# Substitutions in a minibinder against Mucorales tubulin-specific chaperone A

The most distinctive residue at this site on tubulin-specific chaperone A from Mucorales was a tyrosine, lying between an acidic loop and a helical face bearing alanines and aspartates. An 86-residue minibinder met this surface with its first and third helices. All structures and effects described here were computed, and none was measured experimentally.

Target sequence: MPMAPDLQHIHEQLMEIAKETKAVSQKQYSADDIRQLQNKLHHIDEKYQEGIIEDKDPNNLEDDPYEHQGQAQIASELDQVHQTLHQMLARVG

Starting binder: LSLVEIYEIVAKLLSKIARIVRKSGDVEEGVRLFKELWEANRNNRDAKQALNFQAAYRLKSSRVRSSPVLSKLFSELKEYSRRHFH

Residues belong to the binder unless labelled as the target's. Each variant was built on the incumbent, the best design up to that point.

## Variant 1

E8N, A11M and A18R were predicted to strengthen binding, and all were kept. A11 had only grazed target Y66, whereas M11 lay against target Y66, Q71, A72 and A75. R18 added a salt bridge to target D64, and N8 still touched target A72. Filling a hydrophobic gap and bringing more positive charge to an acidic surface may both have helped.

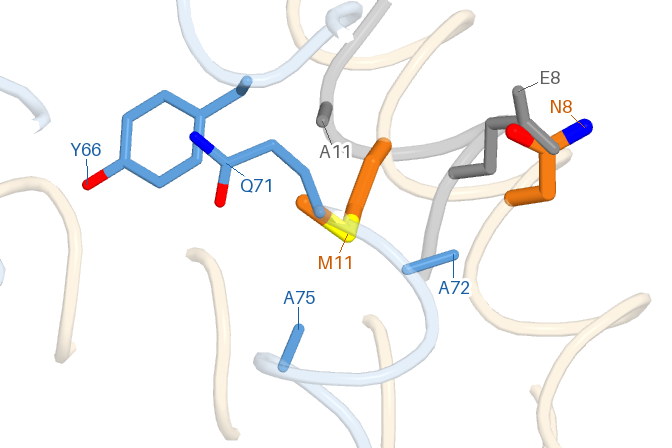
A11M and E8N, with old side chains gray and new ones orange, beside target Y66, Q71, A72 and A75 in blue. Only one of the repeated predictions is pictured each time, with dashes for its possible hydrogen bonds; the text counts only contacts that most of the models share.

## Variant 2

R22Y, F53V, Y57H and S61H yielded a binder modelled to grip less firmly than the incumbent. The small V53 gave up target L78, D79 and H82, while H57 lost the hydrogen bond to target D45 and the packing against target Y48. New contacts from H61 to target I53 and Y66 apparently could not compensate.

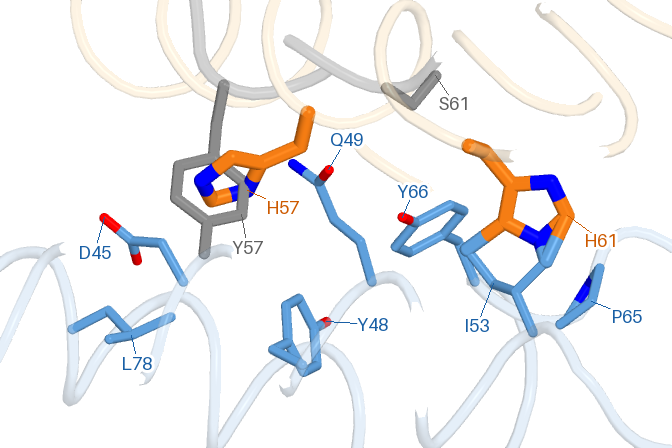
Y57H and S61H near target D45, Y48, I53 and Y66.

## Variant 3

Following F53S, Y57R, K60R and E76K, the binder was expected to bind more tightly, and it became the incumbent. S53 replaced aromatic packing with a hydrogen bond to target D79. R57 formed salt bridges to target D45 and D79 while still lying against target Y48, and R60 hydrogen-bonded to target Q49. K76 made no steady contact. Polar and cationic partners probably suited these aspartates better than rings did.

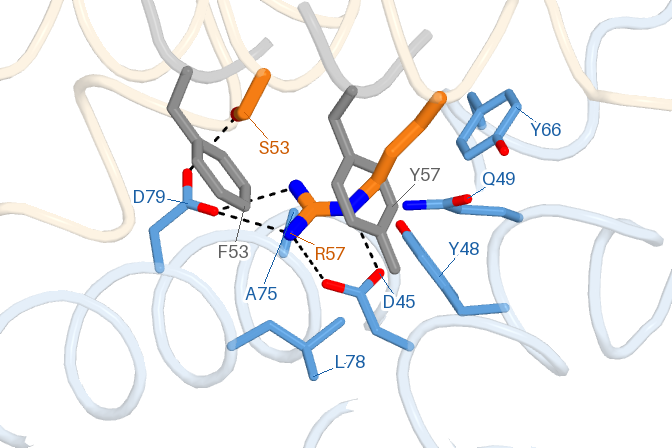
Y57R and F53S with target D45, Y48 and D79.

## Variant 4

Y7N, R18A, R57I and R63E greatly weakened predicted binding. No reliable pose emerged, so only the old contacts offered clues. Y7 had covered target A72, A75, S76 and D79, and all three arginines had sat by target aspartates. Lost packing and lost charge were both plausible causes.

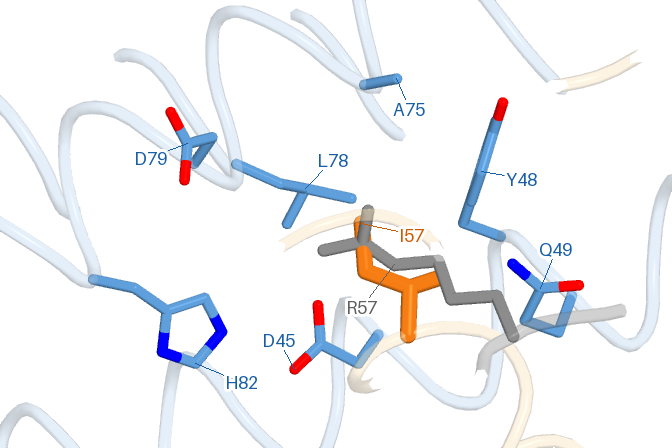
R57I beside target D45, Y48 and D79.

## Variant 5

Y7M, Q54Y and R57V gave a far looser predicted grip, and the binder could not be placed with confidence. Methionine lacked the hydroxyl that Y7 had offered target D79, and valine had neither the reach nor the charge for R57's salt bridges. The effect of enlarging Q54, previously a marginal contact, was unclear.

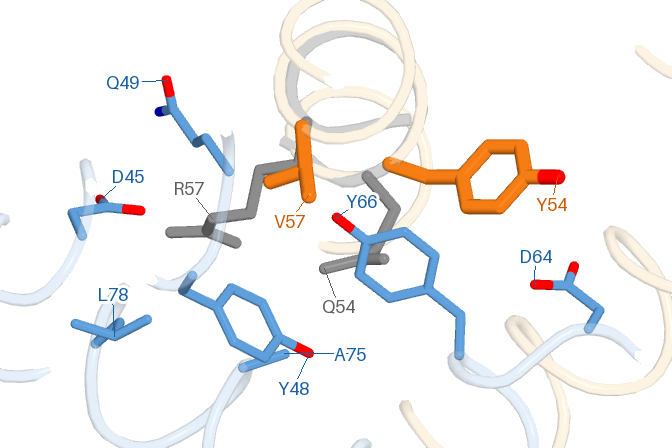
R57V and Q54Y, overlaid on the incumbent's pose, near target D45, Y48 and Y66.

## Variant 6

After V4L, Y7H and R63S, the binder was expected to bind much less tightly. Its placement was uncertain. R63 had paired with target D55 and hydrogen-bonded to the backbone of target D57, N60 and D63, a network serine could hardly span. Shrinking the ring at position 7 may also have hurt.

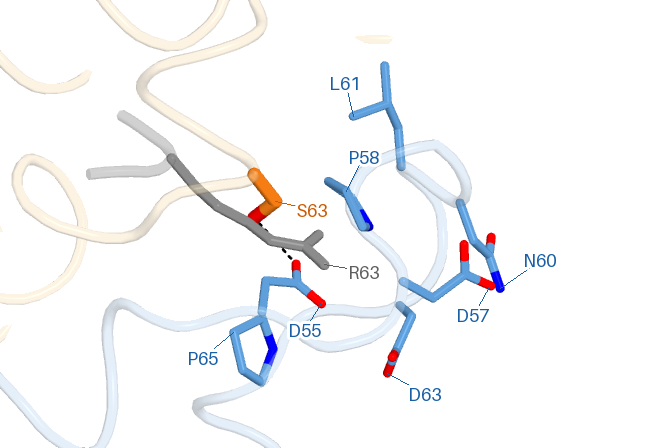
R63S among target D55, D57, N60 and D63.

## Variant 7

V4N, Y7W, S15E and Q54L sharply weakened computed binding and left no trustworthy pose. Tryptophan may have fitted poorly where Y7 met the target helix. S15 had hydrogen-bonded to target D64 next to target E67, so a glutamate there risked repulsion from both.

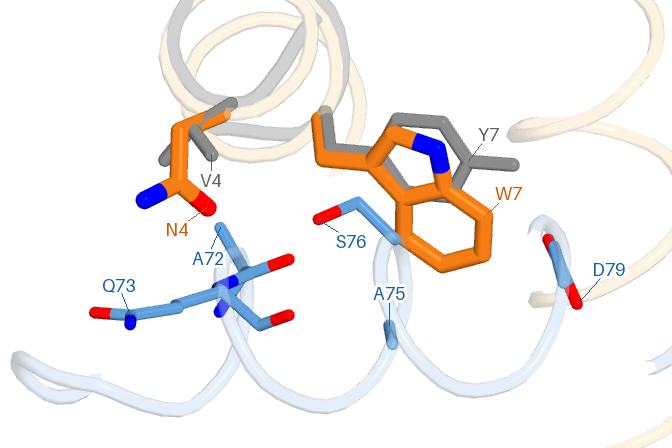
Y7W and V4N, overlaid on the incumbent's pose, with target A72, Q73, S76 and D79.

## Variant 8

N52K, S61E and K78Y yielded a binder predicted to grip more firmly, and it took over as incumbent. S61 had met target Q49 through its backbone, whereas E61 lay against target Y66 and hydrogen-bonded to it, despite the nearby negative charge of target D64. R19 also gained a salt bridge to target E62. K52 and Y78 made no steady contacts, leaving E61 a plausible but unproven cause.

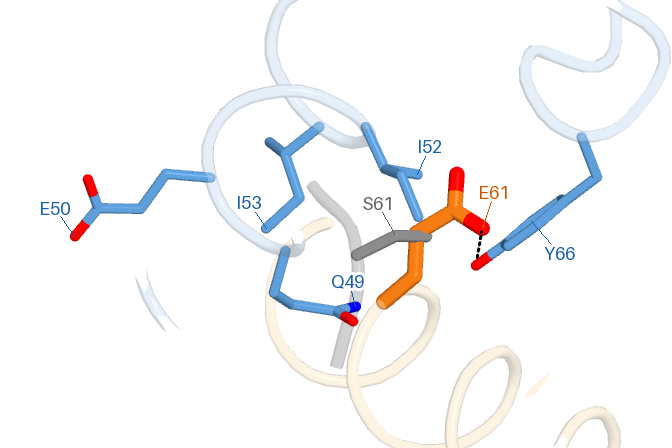
S61E near target Q49, I53 and Y66.

## Variant 9

With R19K, S53F and E61S, the binder was expected to hold far less tightly. K19 kept the salt bridge to target E67 but lost both of arginine's links to target E62. F53 exchanged the hydrogen bond to target D79 for packing, and S61 scarcely reached target Y66. These polar losses probably added up.

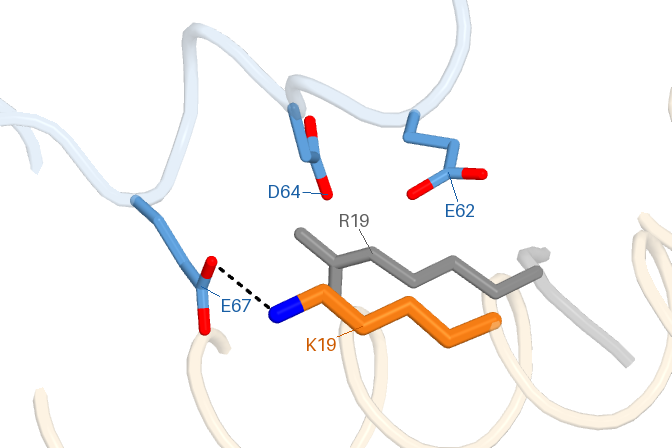
R19K beside target E62, D64 and E67.

## Variant 10

M11F, R19K and R60K weakened modelled binding. F11 touched the same residues as methionine, so its contacts explained little. The lysines lost the salt bridges from position 19 to target E62 and E67 and from position 60 to target D45, suggesting that arginine's reach and broad head mattered beyond charge alone.

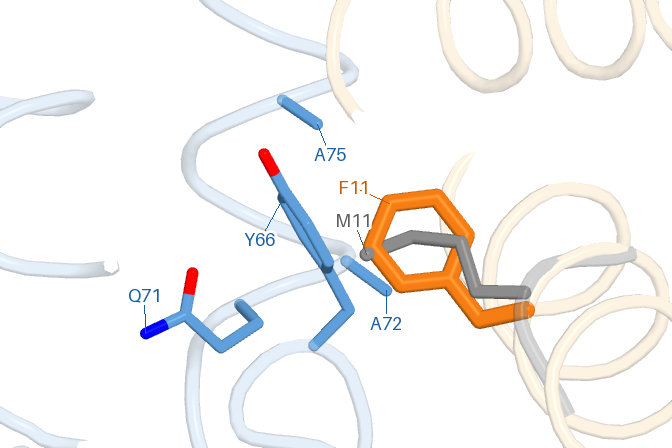
M11F against target Y66, Q71, A72 and A75.

## Variant 11

R22N, Q49S and E61W produced a much less firm predicted grip. W61 spread across target I52, I53, P65 and Y66 but lost the hydrogen bond to that tyrosine. N22 dropped the salt bridge to target E62, and S49 no longer reached target Q83. Extra hydrophobic contact seemed a poor exchange.

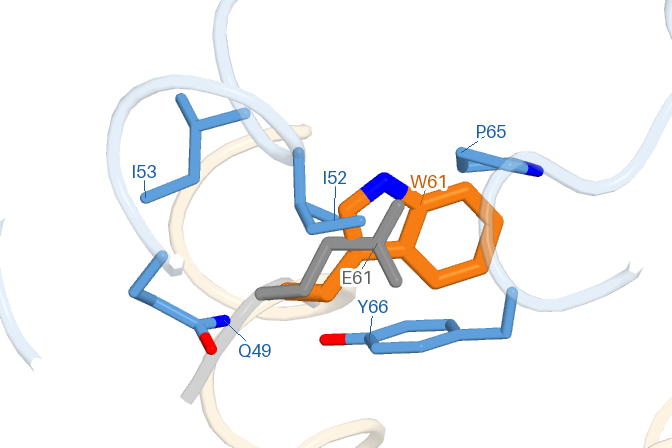
E61W with target I52, I53, P65 and Y66.

## Variant 12

Following R18A, S53F, R57Y and R60K, the binder was predicted to bind far less tightly. Positions 57 and 60 both lost their salt bridges to target D45, although Y57 hydrogen-bonded to it. A18 lost touch with the target loop, and F53 could not hydrogen-bond to target D79. The acidic surface was probably left short of partners.

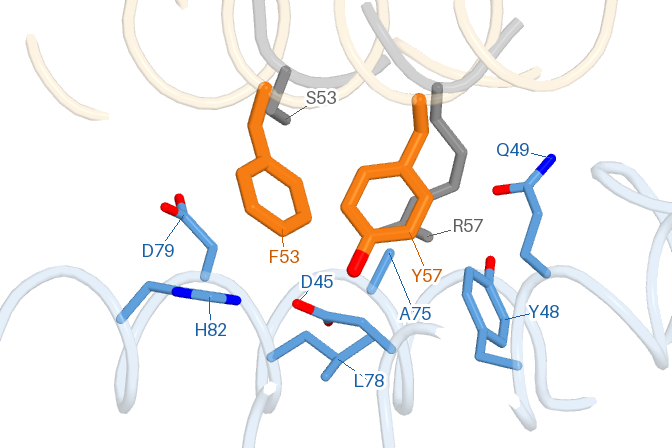
R57Y and S53F near target D45, Y48, D79 and H82.

## Variant 13

R22M, K48R and R65E strengthened predicted binding and were carried forward. M22 traded a salt bridge with target E62 for hydrophobic contact with target L61. E65 gave up arginine's hydrogen bonds to the backbone of target I52 and I53, and R48 made no steady contact. R18 regained its salt bridge to target D64. Removing a positive charge beside target K56 may have helped, but the contacts did not clearly explain the gain.

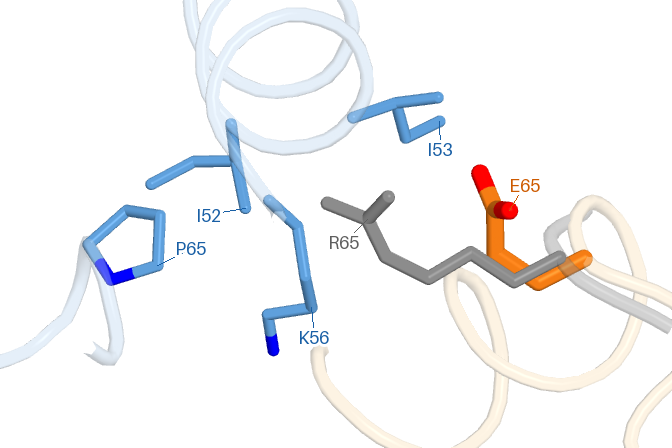
R65E beside target I52, I53 and K56.

## Variant 14

S15H, R19K, Q54M and R58Y yielded a binder computed to grip far less firmly. Y58 reduced the salt bridge with target D64 to a hydrogen bond, and K19 lost target E67. H15 moved its hydrogen bond from target D64 to E67. M11 also slipped off target Q71 and A75, hinting that the helix sat less snugly.

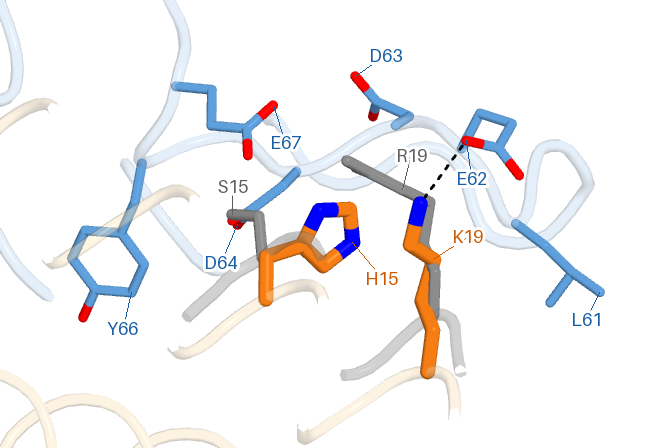
S15H and R19K with target E62, D64 and E67.

## Variant 15

After S15H, R19H and R57K, much looser binding was expected, and no dependable pose was found. Histidine, being mostly neutral, was unlikely to replace R19's salt bridges to target E62 and E67. Lysine preserved the charge at position 57 but perhaps not its contacts with target Y48, Q49 and Y66.

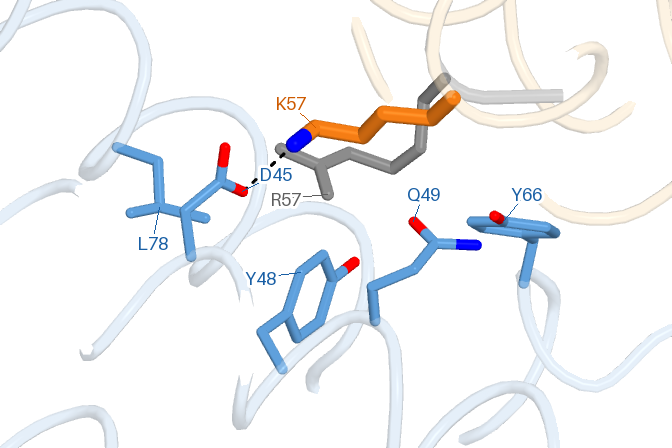
R57K near target D45, Y48, Q49 and Y66.

## Variant 16

Y7K, N8Y and Q49K greatly weakened predicted binding, leaving the pose unresolved. Although lysine could in principle pair with target D79, it lacked the flat ring that Y7 had laid over target A72, A75 and S76. A bulky Y8 may also have crowded target A72.

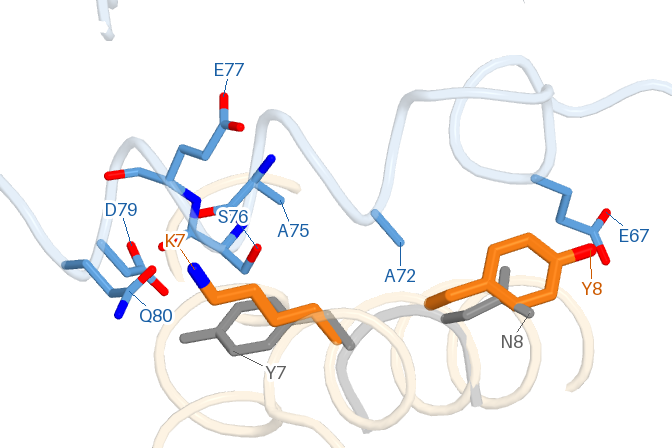
Y7K and N8Y, overlaid on the incumbent's pose, beside target A72, A75, S76 and D79.

## Variant 17

S53F, E61L and E65R gave a less firm modelled grip than the incumbent's. F53 and L61 gained packing but surrendered the hydrogen bonds to target D79 and Y66, and L61 lost a salt bridge to target K56. R65 paired with target D55, apparently without making up the difference.

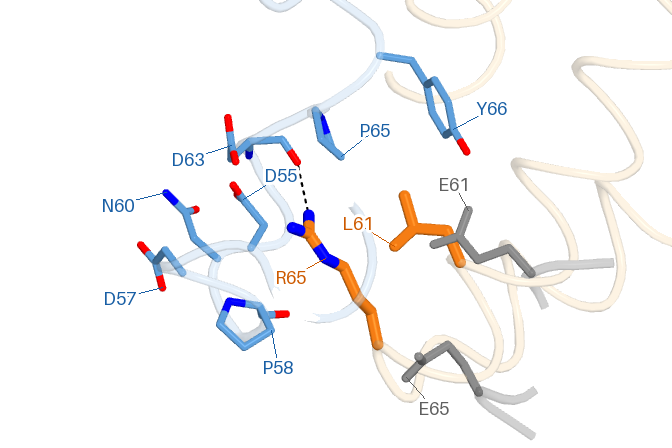
E61L and E65R with target D55, P58, P65 and Y66.

## Variant 18

With R18A, R19K and E61S, the binder was expected to bind much less tightly. Salt bridges vanished from position 18 to target D64, from 19 to target E62 and E67, and from 61 to target K56. K23 also let go of target L61 and E62, suggesting a wider loosening along the loop.

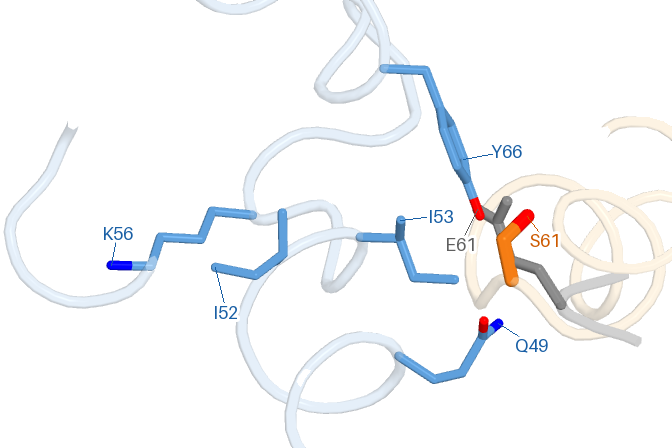
E61S near target I53, K56 and Y66.

## The resulting design

Variant 13 was the best overall, with far stronger predicted binding than the start and a confidently modelled interface. It carried E8N, A11M, A18R, R22M, K48R, N52K, F53S, Y57R, K60R, S61E, R65E, E76K and K78Y.

Final binder: LSLVEIYNIVMKLLSKIRRIVMKSGDVEEGVRLFKELWEANRNNRDARQALKSQAARRLRESRVESSPVLSKLFSKLYEYSRRHFH

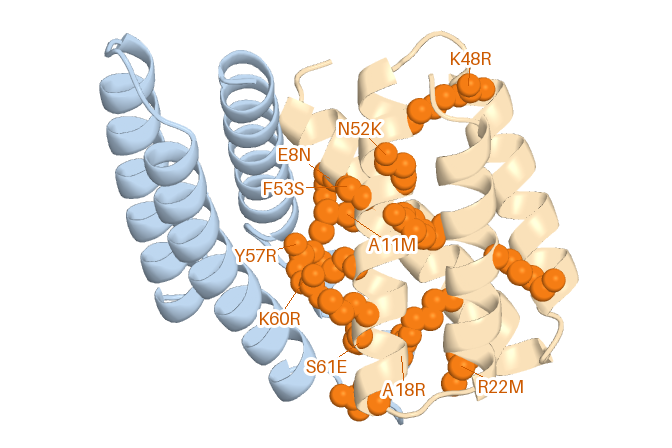
The final complex, with the target pale blue, the binder pale orange and side chains that differ from the start as orange spheres.

## What the predictions favored

Substitutions always came in groups, so each preference below was inferred rather than isolated.

On helix 1, the predictions favored tyrosine at 7, packing along the target helix and hydrogen-bonding to target D79, and a flexible hydrophobe, methionine, at 11 between target Y66 and A75. The target's acidic E62, D64 and E67 were best met by a small serine at 15 and arginines at 18 and 19, with M22 against target L61.

On helix 3, they favored arginines at 57 and 60 for target D45 and at 58 for target D64, serine at 53 for target D79, and glutamate at 61 for target Y66 and K56.

The predictions argued against replacing Y7, since every such variant lost a reliable pose. They also disfavored removing the arginine at 18, swapping those at 19, 57 or 60 even for lysine, and trading the hydrogen bonds at 53 and 61 for hydrophobic bulk.